The target was the 2,3-diphosphoglycerate-dependent phosphoglycerate mutase of Bradyrhizobium: MNATATPSRAFLFARHGATDWNRDGRFQGRTDNPINDEGIAQAFAIARRLRRMHVDQIVTSPLLRAVKTAEIIAAASATPVAADDDLIAFNYGNLEGQGVTETMRAHGLKTVQDLVSILPPESEPWASVCERVLRCVCRRVADCPQGTVLFVSHDLMMQALSTKLCGRWFTNRYGTPYRFAPTDAGWVVDEIY

The starting design was a 63-residue minibinder: MIERLRRIIRRLEELAMRILVIYYRRAENRGDEEGKEEVIRVFREVFDVIDDLEEALDELERR

The two are predicted to dock like this:
């Protein structure tokens, strides 16, 4: 498989359901928090929006919040689930658990983009994040040759896909599945209703 | 009238969702896999009813 190729077909993507750290505005990364009650509702909302589509495979981040979201969706449609380490969240290291707003204030940072200046050494370069996520999507779509694959992962993983395929940063919402699709003019991403 | 009915359907769906989430969490906390499956089955049944209602409303709008 050519690692620089784009995916061969359209695919679906959903962000995991919310956790208490999402609610509280804390860096989460690789810390393995479970989804909260709102996160359960969000997983059911994804399943509801996908009820009229046939999803042949779900591929999830190995983190608990993504796995639990995928399990709820899979149970609603009897769809097989596999975990893939290439979908794992960004590693924030020692920042994990700290308040995002409080940390930015303590370091004099104005925007979330400024966080790069305080990321720990174990954080991946952005290019490496994009490479692993795109590799995963390309491989999994190819391995499901006539089917539809749903990926369940994290905000920055979707941003990696939207920047590499669609050329833009894309604000995503909990409880919402998205469809990435090739067109004659390039890739688009749209919300599934 | 049709728009009012659509709003009522959405409200009923939201109420059903809150109840289903409560029971799903209770089943998960007890390790009750059969209970989780039952909640999912009820969830699908709710969607079937909602789909039927929305289709009926769509037909009325076309007349």
């Amino acid at each position: 498989m050519n690692a620089t190729a784009t995916p061969s077909r359209a695919f679906l993507f959903a962000r995991h359901g919310a956790t208490d750290w999402n609610r509280d505005g804390r860096f989460q990364g690789r810390t393995d928090n479970p989804i909260n009650d709102e996160g359960i509702a969000q997983a059911f909302a994804i399943a509801r929006r996908l009820r009229r589509m046939h999803v042949d495979q779900i591929v999830t981040s190995p983190l608990l919040r993504a796995v639990k979201t995928a399990e709820i969706i899979a149970a609603a449609s009897a769809t097989p689930v596999a975990a893939d380490d290439d979908l794992i969240a960004f590693n924030y290291g020692n920042l994990e658990g700290q308040g995002v707003t409080e940390t930015m204030r303590a370091h004099g940072l104005k925007t979330v983009q400024d966080l790069v200046s305080i990321l720990p050494p174990e954080s991946e370069p952005w290019a490496s994040v994009c490479e692993r996520v795109l590799r995963c999507v390309c491989r999994r779509v190819a391995d499901c040759p006539q089917g539809t694959v749903l990926f369940v992962s994290h905000d920055l993983m979707m941003q990696a896909l939207s920047t590499k395929l669609c050329g833009r940063w894309f604000t995503n919402r909990y409880g919402t599945p998205y469809r990435f699709a090739p067109t004659d003019a390039g890739w688009v991403v749209d919300e599934i209703y | 009238m049709i728009e009012r009915l659509r709003r009522i359907i959405r409200r009923l769906e939201e109420l059903a969702m809150r109840i289903l989430v409560i029971y799903y969490r209770r089943a998960e906390n007890r390790g009750d896999e059969e209970g989780k499956e039952e909640v999912i089955r009820v969830f699908r049944e709710v969607f079937d009813v909602i789909d039927d209602l929305e289709e009926a409303l769509d037909e009325l709008e076309r007349r």

The site was mostly helical. Target F44 sat among I40, A41, I72, A75 and A76, flanked by the basic R48, R51 and R52 on one side and by D37, K68 and E71 on the other. The binder faced it with two helices. Every structure and every effect on binding here was computed by a predictive model, not measured.

The first mutant combined I40V and D51K on the binder's second helix. Binder I40 had rested on target F44, A75 and A76, and D51 had formed salt bridges with target R51 and R52. When these edits went in, predicted affinity fell sharply. Valine kept the same neighbours, but lysine hardly reached the arginines. Putting a positive charge beside them probably hurt, though the smaller valine may have too.

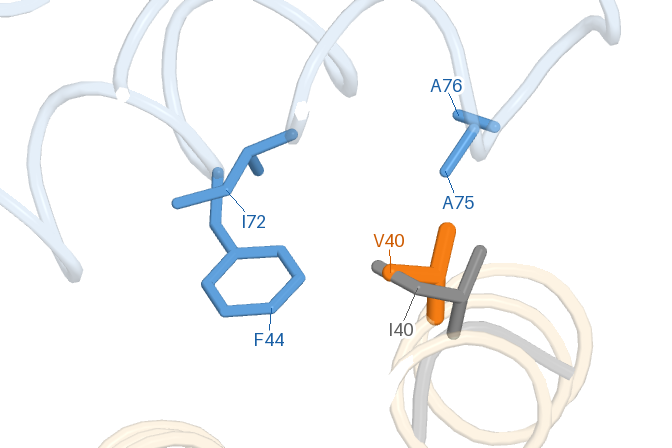
I40V is shown with target F44, I72, A75 and A76, with the old side chain gray, the new one orange and the target's residues blue. In every panel, a dashed line is a polar contact in that particular model; a bond that most other predictions lack is treated as absent in the text.

Next came E13L and I50Y. E13, on the first helix, had formed a salt bridge with target R48, which I50, on the second, only grazed. After these edits, the binder showed a loss in predicted affinity relative to the starting design. Both new residues lay against R48, and tyrosine hydrogen-bonded to it, but perhaps this did not make up for losing a polar partner at position 13.

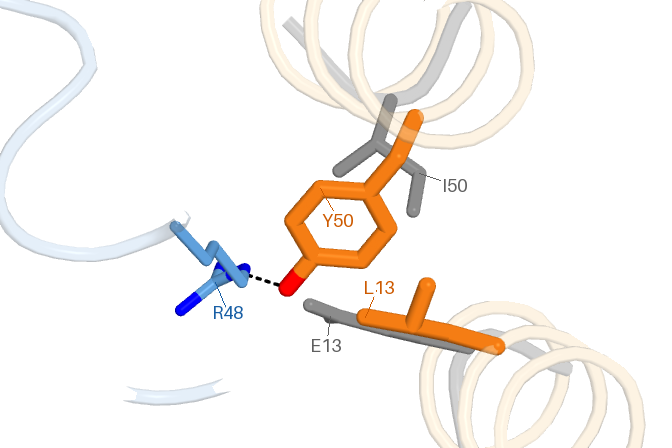
E13L and I50Y are shown with target R48.

Then we had V21T and E55D. V21 had touched target D37, I40 and A41, while E55 had no lasting contact. The bottom line was improved predicted binding, and this became the working design. Threonine stayed against target I40 and A41, D55 paired with target R52, and binder E54 picked up target R48. Better charge pairing may explain the gain, although neither edit was tried alone.

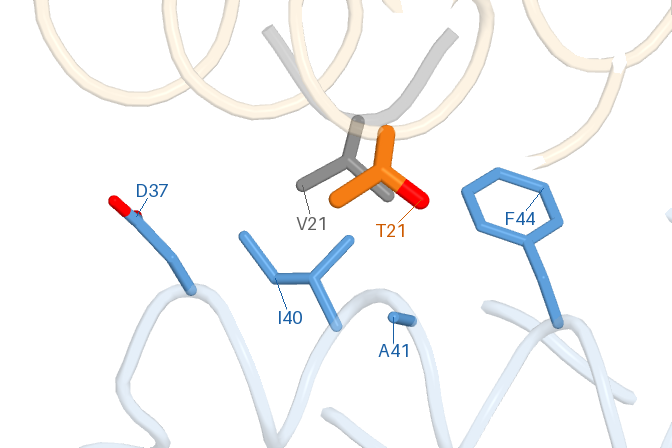
V21T is shown with target D37, I40, A41 and F44.

The next mutant carried M17Q, R25N and R44E. M17 had lain on target F44 and R48, R25 had paired with target D37, and R44 had hydrogen-bonded to the backbone of target A75. Predicted affinity, with the working design as reference, decreased greatly. Glutamine touched only target A45, asparagine made a hydrogen bond to D37, and glutamate paired with target R51. Uncovering the F44 ring and giving up the D37 salt bridge were both plausible costs.

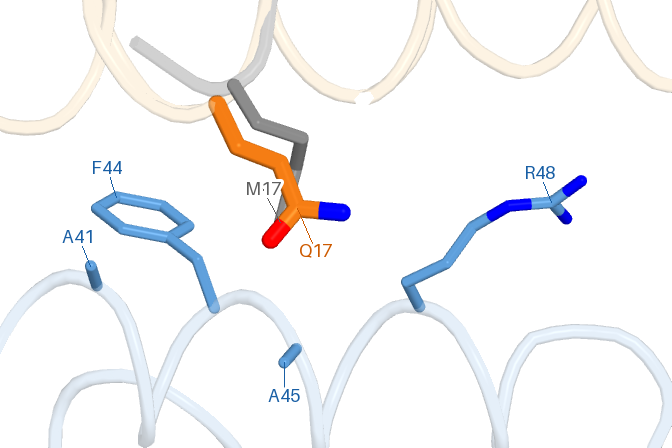
M17Q is shown with target A41, F44, A45 and R48.

Y24W and D51Y followed. Y24 had covered target I40, F44 and I72, and D51 by then paired with target R48, R51 and R52. With these edits made, recognition of the target was predicted to improve, and both entered the working design. Tryptophan kept the old contacts and reached target E71. Tyrosine lay against the same arginines, with hydrogen bonds to the R48 backbone and, through its own backbone, to R52. Arginine offers flat and greasy surfaces as well as charge, so broader packing at either position may have helped.

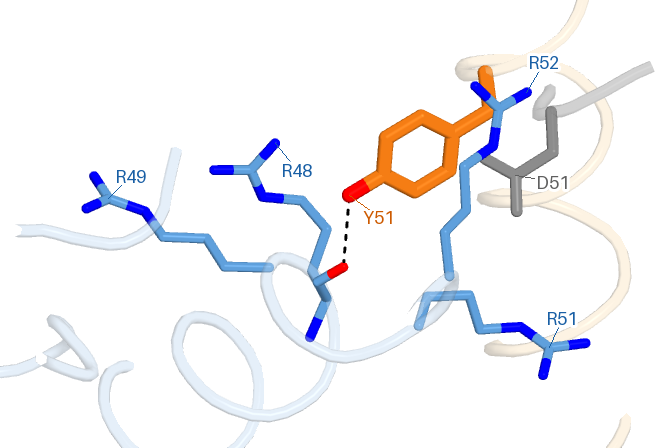
D51Y is shown with target R48, R49, R51 and R52.

We then had L20S with I40V. L20 had leaned on target F44, and binder I40 on target F44, A75 and A76. When the pair went in, modelled affinity dropped steeply. Both replacements kept their partners, but binder V39 came off F44. Smaller side chains presumably enclosed that ring less snugly.

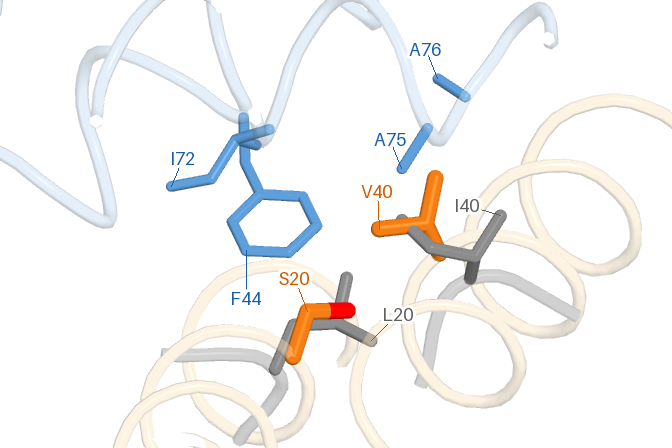
I40V and L20S are shown with target F44, I72, A75 and A76.

M17L, R25Y and E28Y all fell on the first helix. M17 had touched target F44, A45 and R48; R25 had held target D37 and the I35 backbone; E28 had paired with target K68. After these edits, the binder showed a large loss in predicted affinity. The model could not place it reliably, so there were no contacts to explain the result, though both R25 and E28 had lost the charges behind their salt bridges.

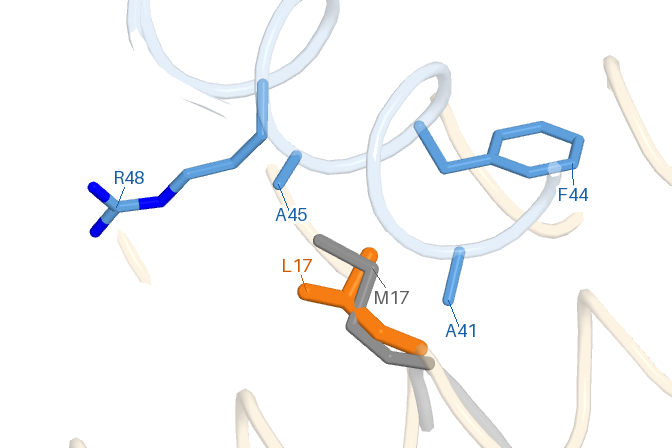
M17L is shown with target A41, F44, A45 and R48.

Next were R25L and Y51F. R25 had contacted target I35, D37 and I40, and Y51 had hydrogen-bonded to the backbone of target R48. The bottom line was much poorer predicted binding. Leucine kept only target I40, while phenylalanine still lay on the arginines but lacked the hydroxyl for that bond. The missing polar contacts at either end were the likely cost.

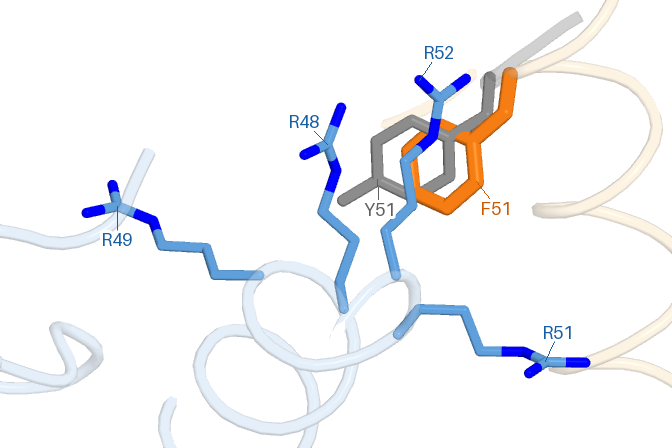
Y51F is shown with target R48, R49, R51 and R52.

E13V came with K36E. E13 had paired with target R48, and K36, on the second helix, now paired with target E71. Computed affinity decreased markedly against the working design. Valine merely touched R48, and glutamate found no stable partner. Losing these polar links probably mattered, and valine is also a poor helix former.

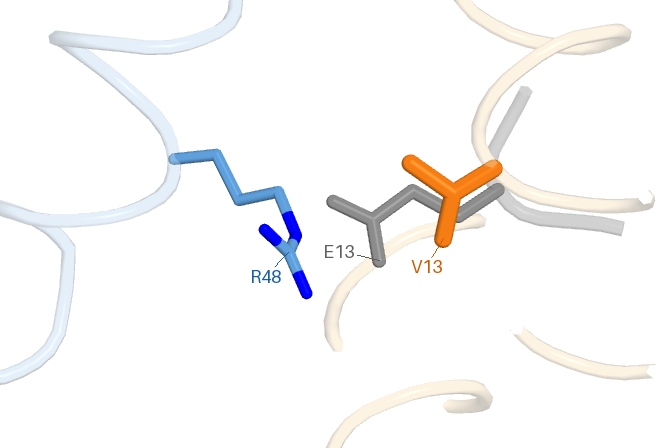
E13V is shown with target R48.

Then came F43V and R44K. F43 had spanned target F44, A47, R48 and A76, while R44 touched target R51 and hydrogen-bonded to the backbone of target A75 and A76. With these edits, recognition was predicted to deteriorate badly. The binder shifted, leaving valine on target F44 alone and lysine on F44 and A75. Removing a broad, central aromatic ring seemed the likelier cause.

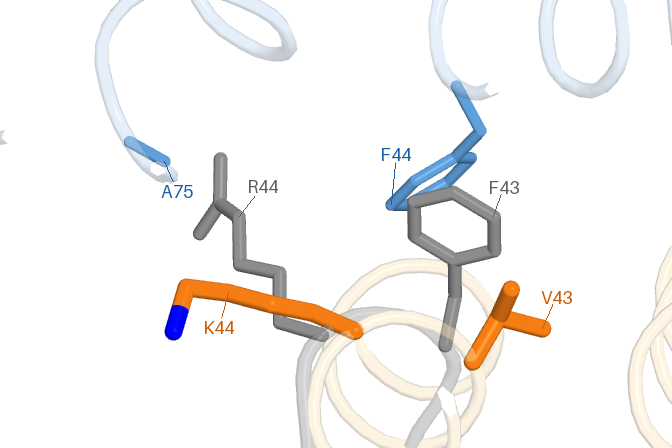
R44K and F43V are shown with target F44 and A75, with the old binder laid onto the new pose.

Another mutant combined E28A, I40M and D48N. E28 had paired with target K68, D48 with target R51, and binder I40 had sat on target F44, A75 and A76. When these went in, predicted affinity fell a long way. Methionine kept those neighbours, but alanine and asparagine made no persistent contact, and binder R25 lost the target I35 backbone. The broken salt bridges may have been responsible.

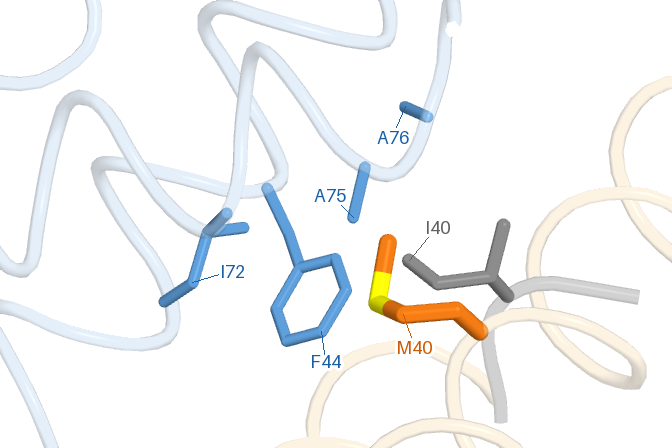
I40M is shown with target F44, I72, A75 and A76.

M17F and I40K changed two residues bordering target F44. M17 had also touched target A45 and R48, and binder I40 target A75 and A76. After these edits, the binder showed a severe loss in modelled affinity. Phenylalanine kept methionine's contacts, whereas lysine retained only A75. A charge probably suited this nonpolar patch poorly, though the bulkier ring could have contributed.

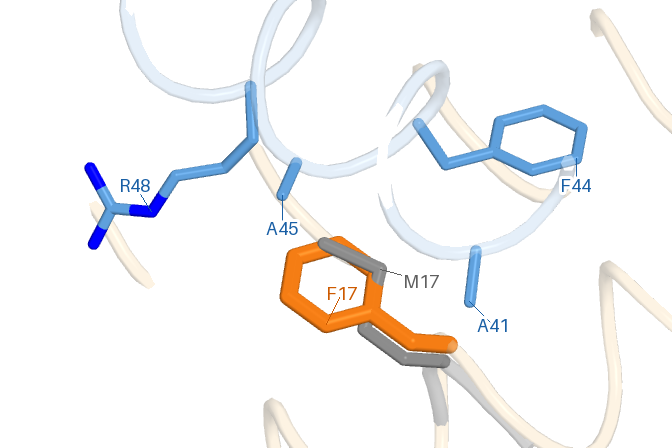
M17F is shown with target A41, F44, A45 and R48.

Next we had E13K and L20A. E13 had paired with target R48, and L20 had touched target F44. The bottom line was far weaker predicted binding. Lysine made no lasting contact, as one might expect beside an arginine. Alanine still reached F44 but, like serine before it, presumably offered too little surface.

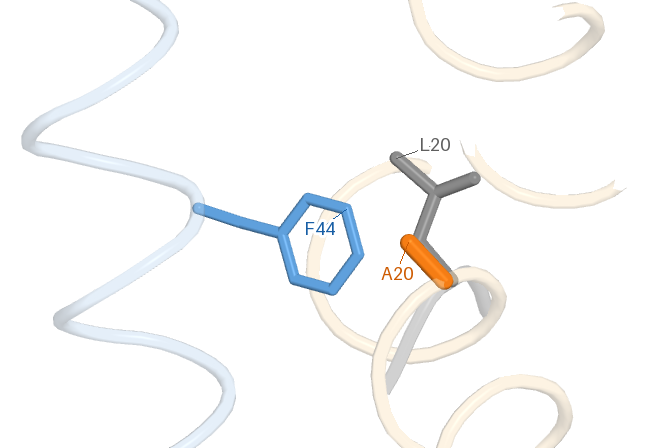
L20A is shown with target F44.

R25M and R44I replaced two binder arginines. R25 had bonded to target D37 and the I35 backbone, and R44 to the target backbone at A75 and A76. Predicted affinity decreased relative to the working design. Methionine lay on target D37 and I40, and isoleucine on target R51, with none of those polar bonds. Since every change at position 25 had accompanied a loss, that edit was the stronger suspect.

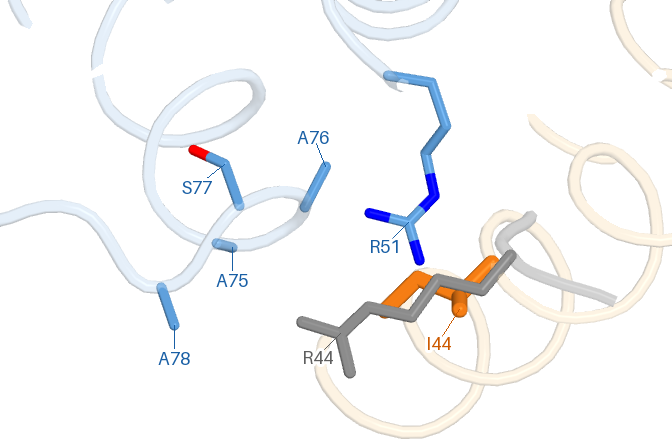
R44I is shown with target R51, A75, A76, S77 and A78.

E13N, M17L and R44K came together. E13 had paired with target R48, M17 had touched target F44, A45 and R48, and R44 had reached target R51, A75 and A76. With these edits made, recognition was predicted to improve, and all three joined the working design. Asparagine hydrogen-bonded to R48, leucine covered F44 and A45, and lysine rested on R51 without the backbone bonds. These contacts did not explain the gain. They did suggest that a neutral polar residue could serve at 13, and the outcome hinted that M17L and R44K had failed earlier through their companion edits.

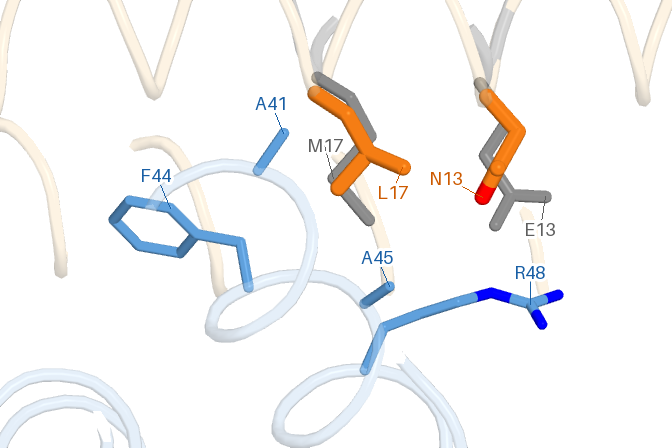
M17L and E13N are shown with target A41, F44, A45 and R48.

Then we had R25H and K44W. R25 had still held target D37 and the I35 backbone, and K44 had leaned on target R51. When these went in, computed affinity fell heavily. Tryptophan added packing and a backbone hydrogen bond at target A76, while histidine made a hydrogen bond to D37 and lost I35. It probably lacked arginine's reach and dependable charge.

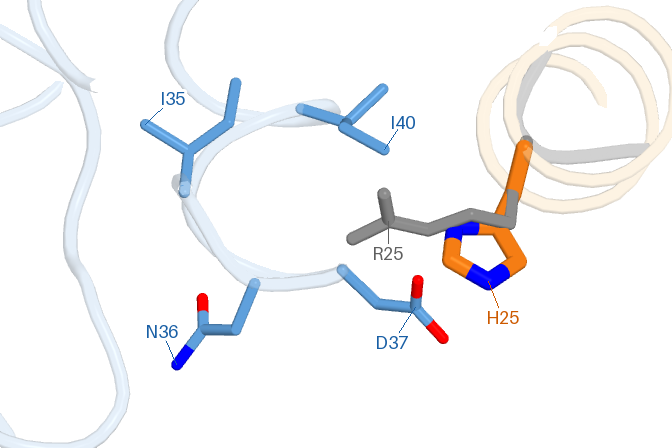
R25H is shown with target I35, N36, D37 and I40.

K44E and F47E sat a turn apart on the second helix, where K44 had touched target R51 and F47 target R48. After these edits, the binder showed a loss in predicted affinity. E44 scarcely met the target. E47 paired with R48, but binder Y51 lost its bond to the R48 backbone and D55 its salt bridge to target R52. The added acids apparently disturbed more than they supplied.

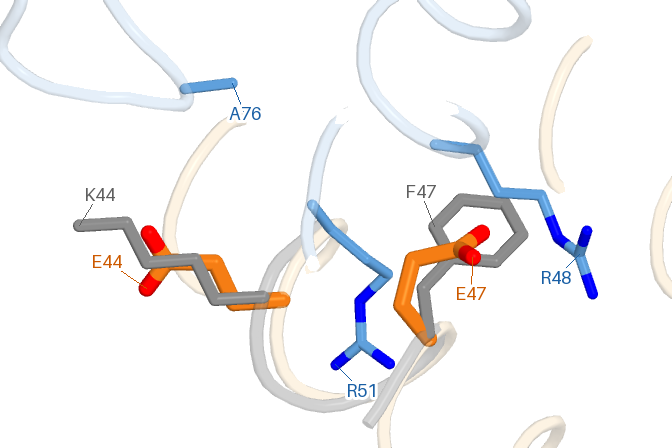
F47E and K44E are shown with target R48, R51 and A76.

The best design overall carried E13N, M17L, V21T, Y24W, R44K, D51Y and E55D. It was predicted to bind far better than the start, with a confidently modelled interface: MIERLRRIIRRLNELALRILTIYWRRAENRGDEEGKEEVIRVFKEVFDVIYDLEDALDELERR

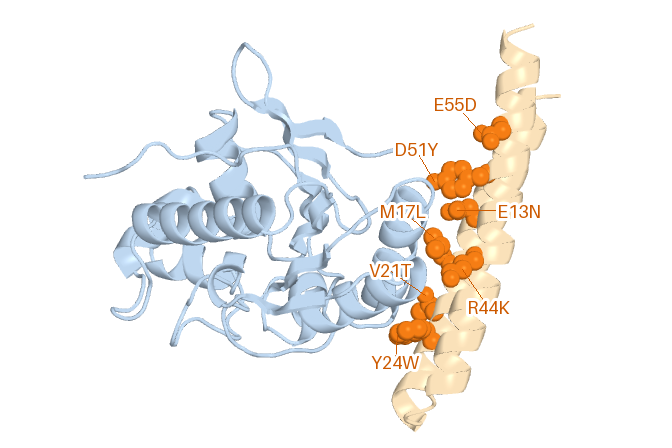
The whole final complex is shown with the target pale blue, the binder pale orange and the side chains that differ from the start as orange spheres.

So what did this target want? With the caution that edits always came in groups, the predictions favored a hydrophobic centre. Binder L17, L20, W24, V39 and F43 surrounded target F44, with binder I40 on target A75 and A76 and the small T21 against target I40 and A41. At one edge they favored arginine at 25, for target D37 and the I35 backbone, and glutamate at 28, for target K68. Along the target's R48, R51 and R52, they favored a mixture from the binder: a hydrogen-bond acceptor at 13, aromatic F47 and Y51, and acids at 48, 54 and 55, with lysine acceptable at 44.

The predictions argued against shrinking binder positions 20, 40 or 43, putting charge into the nonpolar patch, replacing R25, or placing lysine at 13 or 51. Nor did they reward every extra acid near the arginines, where good packing seemed to matter alongside charge.